Client: The target is a hexapeptide repeat transferase from Bacillota.

Target sequence: MPGVLGVIGIVGTGGHAKVVVDIFNRRGRGGFVFFDSNPPSIDRSYFHGPVHYDSPENLSSFIHLVEGWHVAIGDPAQRKNKLEQIMGMGAKLLSAIHDGSIIADDAIIGDGTAIMAGAVINPCTNIGRGCIINTAAGVDHDCQISDYVNIGPGCRLAGGVHIGKLTNLGLGAVVIPGIRIGRNCIIGAGAAVIFDIPDNSVAVGVPARIIKTKSNP

Starting nanobody: QVQLVESGGGMVQPGGSLRLSCAASGFSVSDYVMHWVRRAPGKGPEWVSTIDDDGDDTNYADSVEGRFTISRDNAKNTLYLQMNSLKPEDTALYYCAKYPRKRLRSSELYWGQGTQVTVSS

A model of the two together, with the target as the first chain:
């Protein structure tokens, strides 16, 4: 059953979605239908397949027509909102796992998560739903990564690190063993996290220091 | 033995209010992402609202935001939907739904029989 049975619903058509599509193409999953808040702005030179507005009506009409769904939106709060919407419609969520990643056999990967080229996930680590483990990121043993977390390109998390939901680690941030970073945090690019970070914090620098508090999303 | 039983529907005039309840058994509502979903005659399922399994963050469809409020009482193991400023477009069969745990292989919603909401003059 070619084409229709292999069709994946993709929500979002920005830069992150280009990487997600590449992952699925490398896995032989080349049939897509796209949903975006502004379809006329989509890069048609890259995205091949039907495109619709991401209205509730359009999403609902396709929920059971596609093999599975991936929300390819970089912003954690927006990604969570769209994931919850399609989950409530009964969507089957697909993870996008690059074949150039190295994932320990016992690691747990939540549905709807993207794991990019060169990422390494070591034993006894749990990755939540709807996460992005970006290019060449390293997540060592016994980490607990909550839902909708972004681990930026080149990040290095040591063993036993806990990351709360909706937290975004900027490109190249490093975290020493046993640290707990709360929910809804922003950790600046290149930051060195050497102490626990409470919820709703923005922390930057080497060593990372809290520079402000966020409101809840 | 999972059960979801919706109640609290009925007929109401435009501008009125209703509170829907969903009594759960066989699982704890605090452990799962829970949803309200509605189905108008001849239409597919429409997501209404979500309350997540961590921190009780809530999310709403644009069509109901500001008018509907999802909540749960973990001690009573019950999910609620407070519906205010009801419109004829809100007429539908309303279901509460449990999404599978993120680490399980199942991708199907569990939902009950639903409770009818009819908004008409």
């Amino acid at each position: 059953m070619p084409g229709v049975l292999g069709v994946i619903g993709i929500v979002g058509t920005g830069g992150h979605a280009k990487v997600v599509v590449d992952i699925f193409n490398r896995r032989g999953r080349g049939g897509f239908v796209f949903f975006d808040s502004n379809p006329p702005s989509i890069d048609r030179s890259y995205f091949h397949g039907p495109v619709h507005y991401d209205s509730p009506e359009n999403l609902s009409s396709f929920i059971h027509l596609v093999e599975g769904w991936h929300v390819a939106i970089g912003d954690p709060a927006q990604r969570k909102n769209k994931l919850e919407q399609i989950m409530g419609m009964g969507a089957k969520l697909l993870s996008a796992i690059h074949d150039g990643s190295i994932i320990a056999d016992d690691a747990i990967i939540g549905d709807g998560t993207a794991i990019m080229a060169g990422a390494v996930i070591n034993p006894c680590t749990n990755i939540g739903r709807g996460c992005i483990i970006n290019t060449a990121a390293g997540v060592d043993h016994d980490c607990q990564i909550s839902d909708y977390v972004n681990i930026g390109p080149g990040c290095r998390l040591a063993g036993g690190v806990h990351i709360g939901k909706l937290t975004n680690l900027g490109l190249g941030a490093v975290v020493i063993p046993g640290i707990r970073i709360g929910r809804n945090c922003i950790i600046g690019a290149g930051a060195a996290v050497i102490f626990d970070i409470p919820d709703n914090s923005v922390a930057v620098g080497v060593p990372a220091r809290i520079i402000k508090t966020k409101s809840n999303p | 033995q999972v059960q979801l039983v919706e109640s609290g529907g009925g007929m109401v005039q435009p501008g009125g209010s209703l509170r829907l309840s969903c009594a759960a058994s066989g699982f704890s509502v605090s452990d799962y992402v829970m949803h309200w979903v509605r189905r108008a005659p001849g239409k597919g399922p429409e997501w209404v609202s979500t309350i997540d399994d961590d921190g009780d963050d809530t999310n709403y469809a644009d069509s109901v935001e500001g008018r509907f409020t999802i909540s749960r009482d973990n001690a009573k193991n019950t999910l609620y939907l407070q519906m205010n400023s009801l419109k004829p477009e809100d007429t539908a069969l309303y279901y509460c739904a449990k999404y599978p745990r993120k680490r399980l292989r199942s991708s199907e919603l569990y939902w009950g029989q639903g409770t009818q909401v009819t908004v008409s003059s």

Consultant: The structures and binding outcomes here are all predictions, with no measurements behind them.

Client: In the first trial, do R to S at position 103 and R to G at position 105 of the binder hurt or help?

Consultant: They help predicted binding greatly, and both carry forward. In CDR3, R103 rests against target I108, while S103 has no lasting contact, nor does position 105 before or after. Binder W47 also loses target G88. These contacts don't explain the gain.

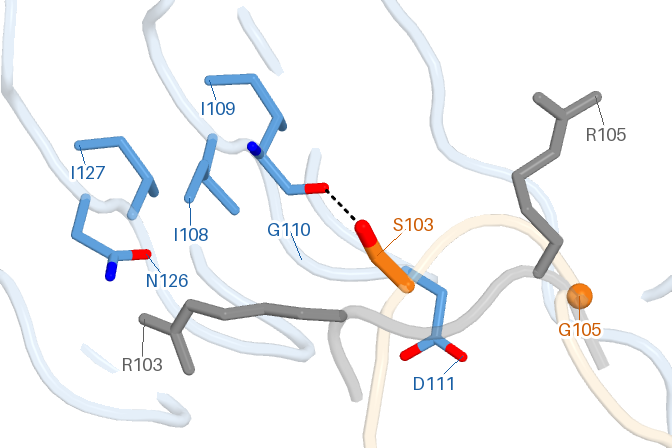
R to S at position 103 and R to G at position 105 near target I108 and D111, with old side chains gray, new ones orange and target residues blue. These views use one predicted model apiece and draw its polar contacts as dashes; the text goes by what most predictions agree on, which may be fewer bonds.

Client: Do V to W at position 33 and L to Y at position 104 improve on the best design so far?

Consultant: No, predicted binding declines sharply. V33 in CDR1 sits against target M87, while L104 has no stable partner. The variant cannot be placed reliably. Tryptophan may crowd M87, but neither substitution is tested alone.

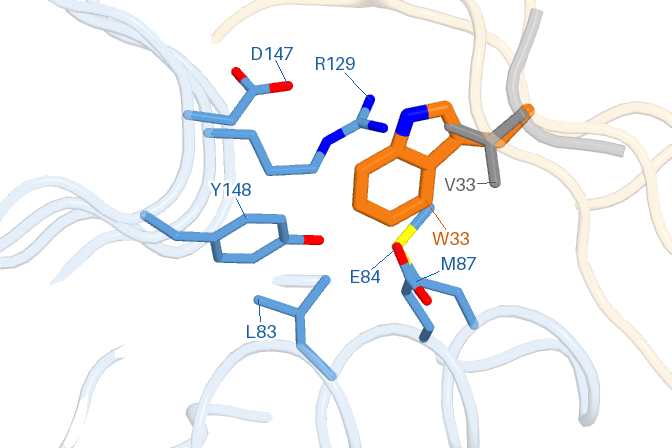
V to W at position 33, with target E84, M87 and R129.

Client: Does R to W at position 101 make the binder stickier?

Consultant: No, it is predicted to be far less sticky. R101 in CDR3 only grazes target R129, which doesn't explain why the variant has no dependable bound structure.

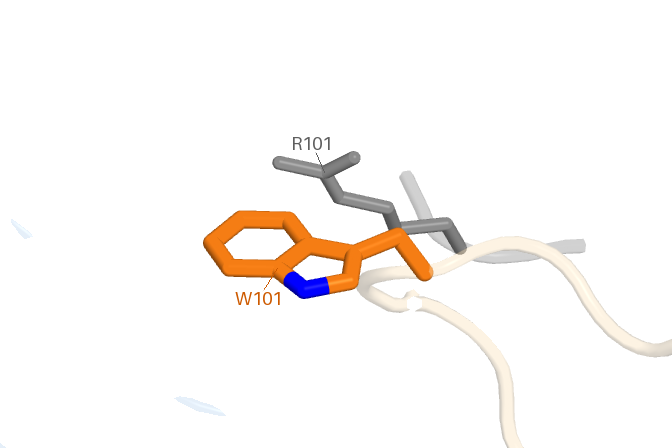
R to W at position 101, overlaid on the earlier design's pose.

Client: Does K to Y at position 102 hurt or help?

Consultant: It hurts predicted binding badly. The lysine brushes target D111, whereas tyrosine lies against target G110. Losing a positive charge near that aspartate may cost more than the new packing returns.

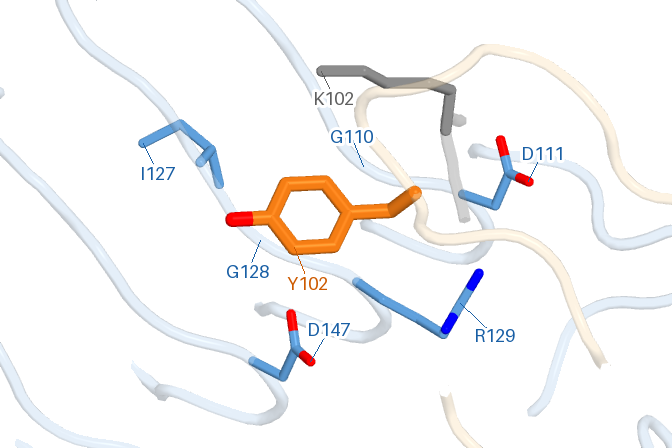
K to Y at position 102, with target G110 and D111.

Client: Is binding improved by D to Y at position 53 and D to G at position 56?

Consultant: Yes, predicted binding improves, and both are kept. In CDR2, D53 sits near the similarly charged target D147, while Y53 hydrogen bonds to it. Binder W47 also regains target G88. Trading repulsion for a hydrogen bond plausibly helps, though position 56, which has no steady contact either way, may contribute.

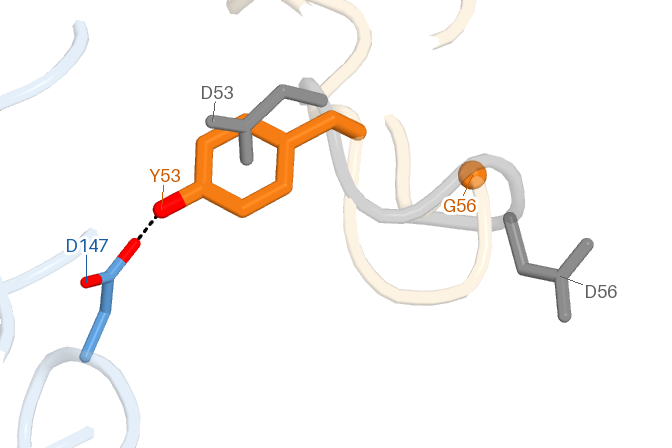
D to Y at position 53 and D to G at position 56, with target D147.

Client: Do V to T at position 33 and Y to R at position 99 make it stickier?

Consultant: No, far less sticky in the predictions. Binder V33 and Y99 both touch target M87. Y99 also lies against target L93 and R129 and hydrogen bonds to the backbone of A91. No reliable complex emerges, perhaps because more polar side chains suit this largely greasy patch poorly.

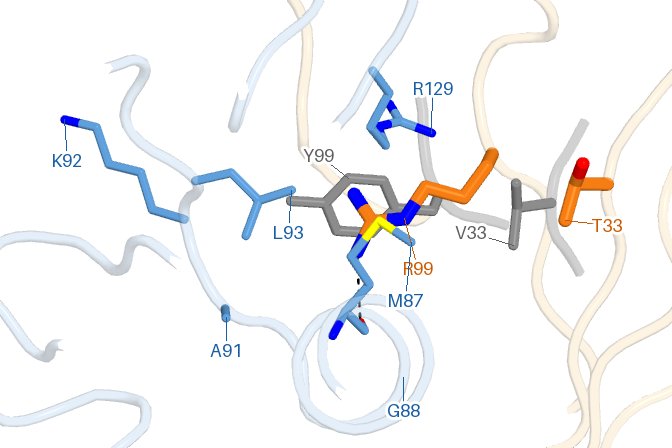
Y to R at position 99 and V to T at position 33, with target M87, L93 and R129.

Client: Do D to Y at position 52 and S to G at position 106 hurt or help?

Consultant: They hurt computed binding severely. Binder D52 forms salt bridges with target K80 and K165, despite the nearby acid E84, while binder S106 has no regular partner. The variant's placement is uncertain, but tyrosine cannot supply those charge pairs.

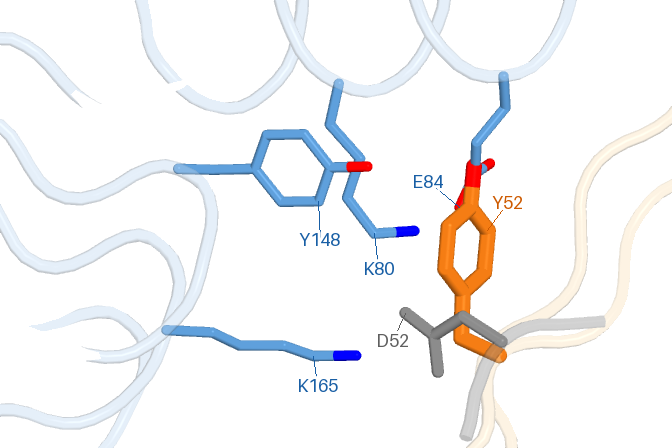
D to Y at position 52, overlaid on the earlier pose, with target K80, E84 and K165.

Client: Does N to S at position 59 improve on the best design so far?

Consultant: No, expected binding falls steeply. N59 in CDR2 hydrogen bonds to target E84 and N81, including the latter's backbone. The variant has no convincing fit, and serine is probably too short to span those partners.

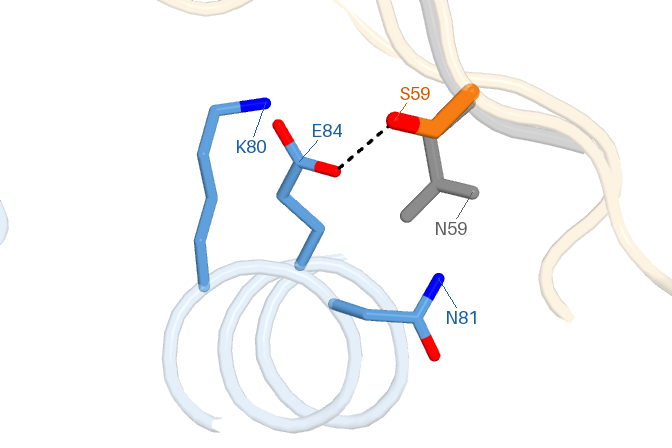
N to S at position 59, with target N81 and E84.

Client: Is it stickier with S to W at both positions 103 and 106?

Consultant: No, it is modelled as much less sticky. Binder S103 only skims target D111, and S106 holds no contact. No clear binding arrangement emerges. Two bulky rings might disturb CDR3, but the contacts don't settle it.

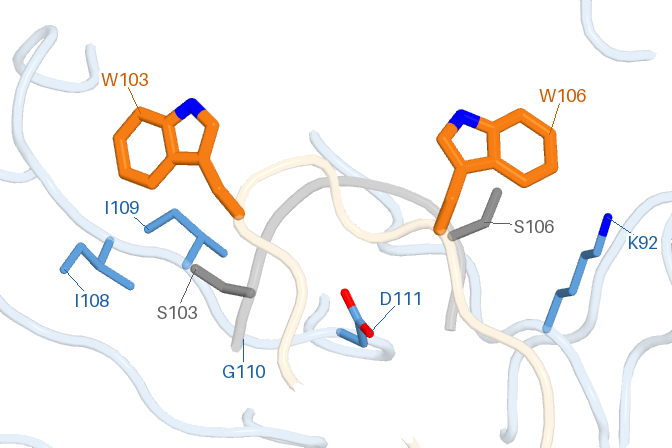
S to W at positions 103 and 106, overlaid on the earlier pose, with target K92, I108 and D111.

Client: Do H to S at position 35 and D to E at position 52 help or hurt?

Consultant: They hurt predicted binding greatly. Binder H35 presses against target M87 and G88, and D52 pairs with target K80 and K165. The variant cannot be positioned with confidence. Serine may leave a gap, or the longer glutamate may misplace the charge.

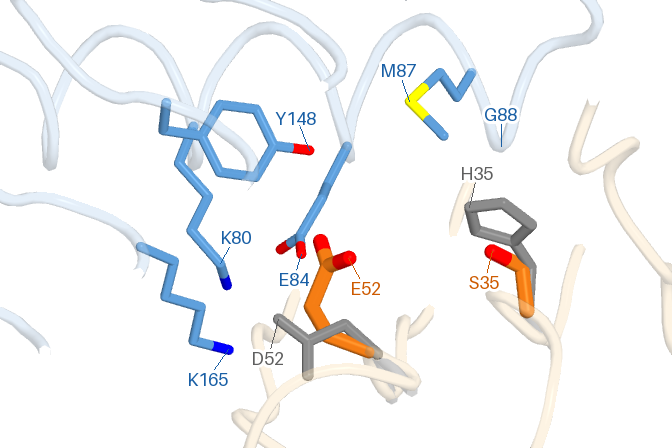
D to E at position 52 and H to S at position 35, overlaid on the earlier pose, with target K80, M87 and K165.

Client: Does L to Y at position 109 improve binding?

Consultant: Yes, predicted binding improves greatly, and the substitution is kept. Like leucine, this CDR3 tyrosine lies on target G88 and G90, but it adds a hydrogen bond to the G88 backbone. Binder V37 also takes over from W47 against G88. Glycines leave the backbone exposed, which probably suits a flat ring with a polar tip.

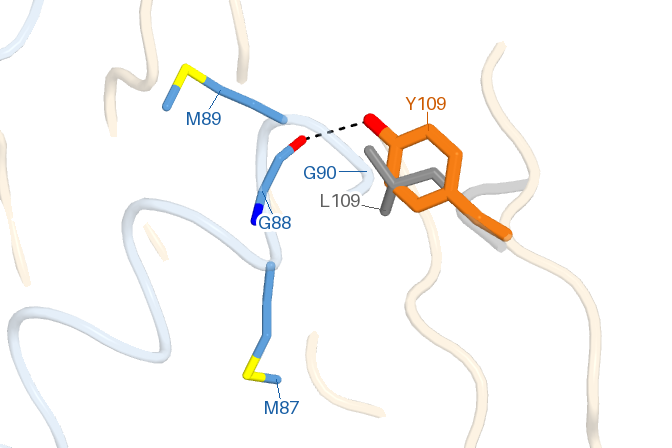
L to Y at position 109, with target G88 and G90.

Client: Do G to K at position 55 and Y to W at position 99 make it stickier?

Consultant: No, it is expected to be far less sticky. G55 hardly reaches target R183, whereas K55 leans on it and forms a salt bridge with target D199. W99 keeps target M87 and R129 but trades L93 and the A91 hydrogen bond for L83 and E84. Binder K102 and Y109 gain contacts, yet V33, H35 and W47 lose packing on target M87, G88 and M89, respectively. The larger ring may unsettle that patch, though its effect isn't isolated.

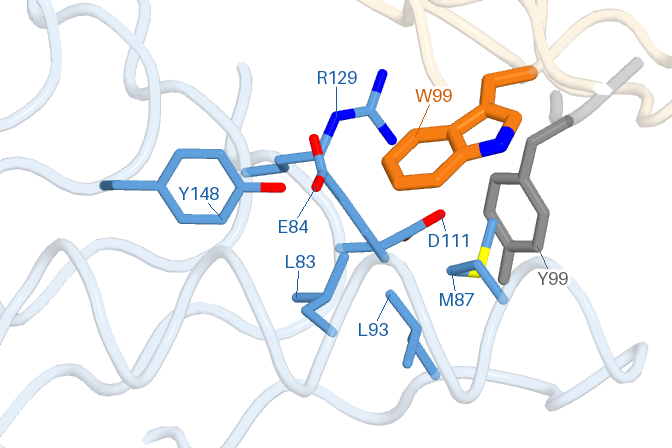
Y to W at position 99, with target L83, M87, L93 and R129.

Client: Do Y to F at position 53 and Y to R at position 109 hurt or help?

Consultant: They hurt modelled binding badly. Without the hydroxyl, F53 loses the hydrogen bond to target D147. R109 meets target K92, giving up the G88 hydrogen bond and the packing on G88 and G90. Either loss could matter.

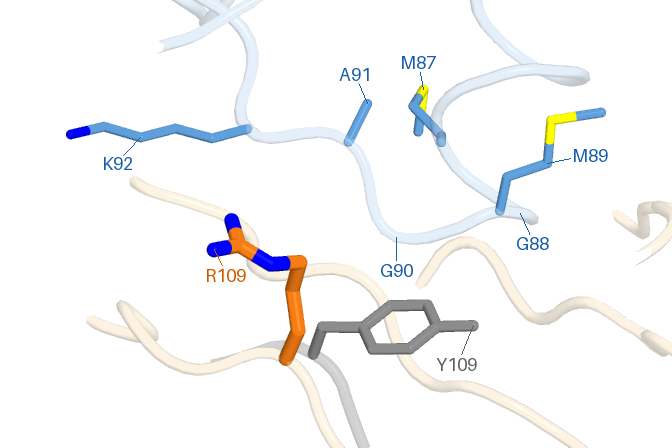
Y to R at position 109, with target G88, G90 and K92.

Client: Do T to V at position 50 and A to F at position 97 improve on the best design so far?

Consultant: No, computed binding declines sharply. V50 touches target E84 as threonine does. A97 scarcely meets target G88, while F97 covers G88 and G90. Binder Y109 leaves G88 and bonds to the target's A91 backbone instead, and W47 shifts from target M89 to G88. The new ring may be displacing Y109, though losing the threonine hydroxyl could also count.

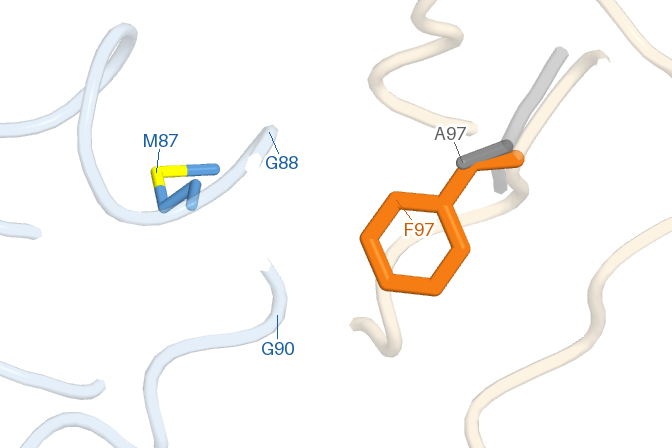
A to F at position 97, with target G88 and G90.

Client: Does D to Y at position 52 alone make it stickier?

Consultant: No, it is predicted to be much less sticky. In the best design so far, D52 pairs with target K165 while lying near E84 and D147. Tyrosine yields no trustworthy complex, suggesting that the salt bridge or aspartate's small size outweighs repulsion from those acids.

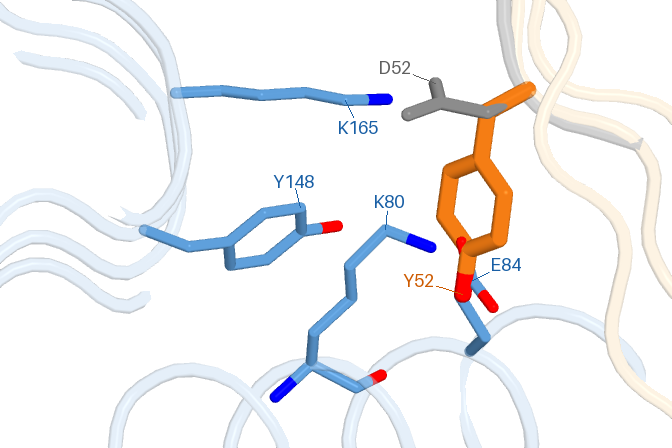
D to Y at position 52, overlaid on the earlier pose, with target E84 and K165.

Client: Do D to T at position 52 and N to Q at position 59 help or hurt?

Consultant: They hurt predicted binding severely. Threonine cannot replace the salt bridge to target K165, and glutamine may overreach the hydrogen bonds to target N81 and E84. With the bound structure uncertain, both explanations are inferences.

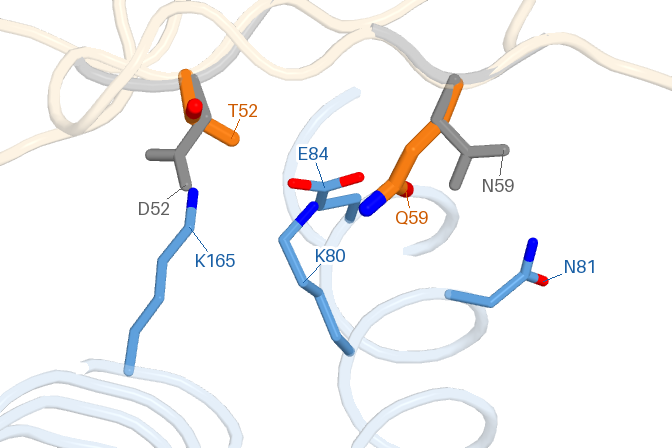
N to Q at position 59 and D to T at position 52, overlaid on the earlier pose, with target N81, E84 and K165.

Client: Is binding improved by Y to R at position 99 and S to Q at position 103?

Consultant: No, expected binding drops steeply. Binder S103 only brushes target N126, whereas Y99 engages target M87, A91, L93 and R129. This trial gives no reliable placement. Arginine would remove the ring and might repel R129, but it is never tested alone.

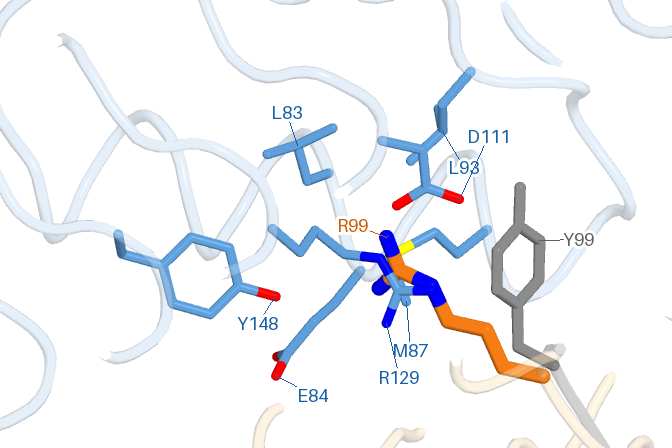
Y to R at position 99, overlaid on the earlier pose, with target M87, L93 and R129.

Client: Does T to Q at position 50 make it stickier?

Consultant: No, far less sticky by prediction. Binder T50 fits against target E84, and the variant has no well-defined binding position. Glutamine may be too long for that space.

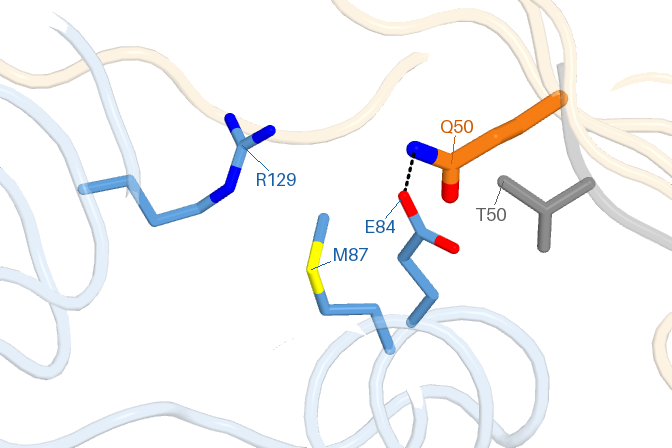
T to Q at position 50, with target E84 and M87.

Client: Which design is best overall, and what does this target want?

Consultant: The best combines S103, G105, Y53, G56 and Y109, and is predicted to bind far better than the start.

Its sequence is: QVQLVESGGGMVQPGGSLRLSCAASGFSVSDYVMHWVRRAPGKGPEWVSTIDYDGGDTNYADSVEGRFTISRDNAKNTLYLQMNSLKPEDTALYYCAKYPRKSLGSSEYYWGQGTQVTVSS

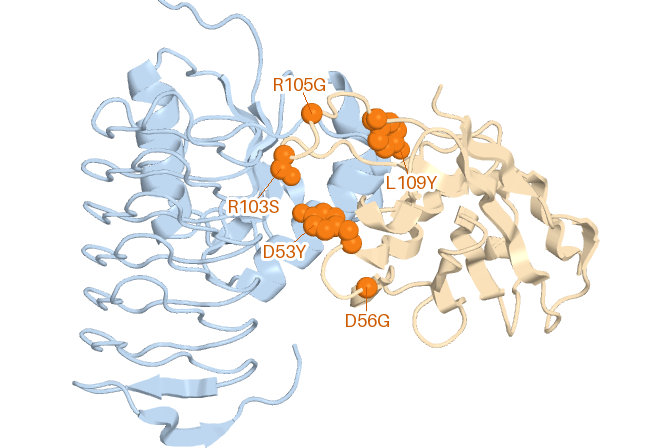
The whole final complex, with the target pale blue, the binder pale orange and side chains that differ from the start as orange spheres.

Consultant: The predictions favor covering the target's stretch from M87 to L93 with binder V33, H35, V37 and W47, plus tyrosines at 99 and 109 that both pack and hydrogen bond to backbone. In CDR2, they favor aspartates at 52, 54 and 57 facing the target's basic patch of K165 and R183, tyrosine at 53 bonding to target D147, compact T50 against target E84, and N59 bonding to target N81 and E84. In CDR3, they favor keeping R101 and K102, with small residues at 103 and 105, a pair whose benefit is only seen together.

They disfavor replacing binder D52 or N59, lengthening position 50, or putting aromatic rings at 101 or 102. Extra bulk at 33, 97, 99, 103 or 106 and arginine at 99 or 109 also look unfavorable, though only paired substitutions support that.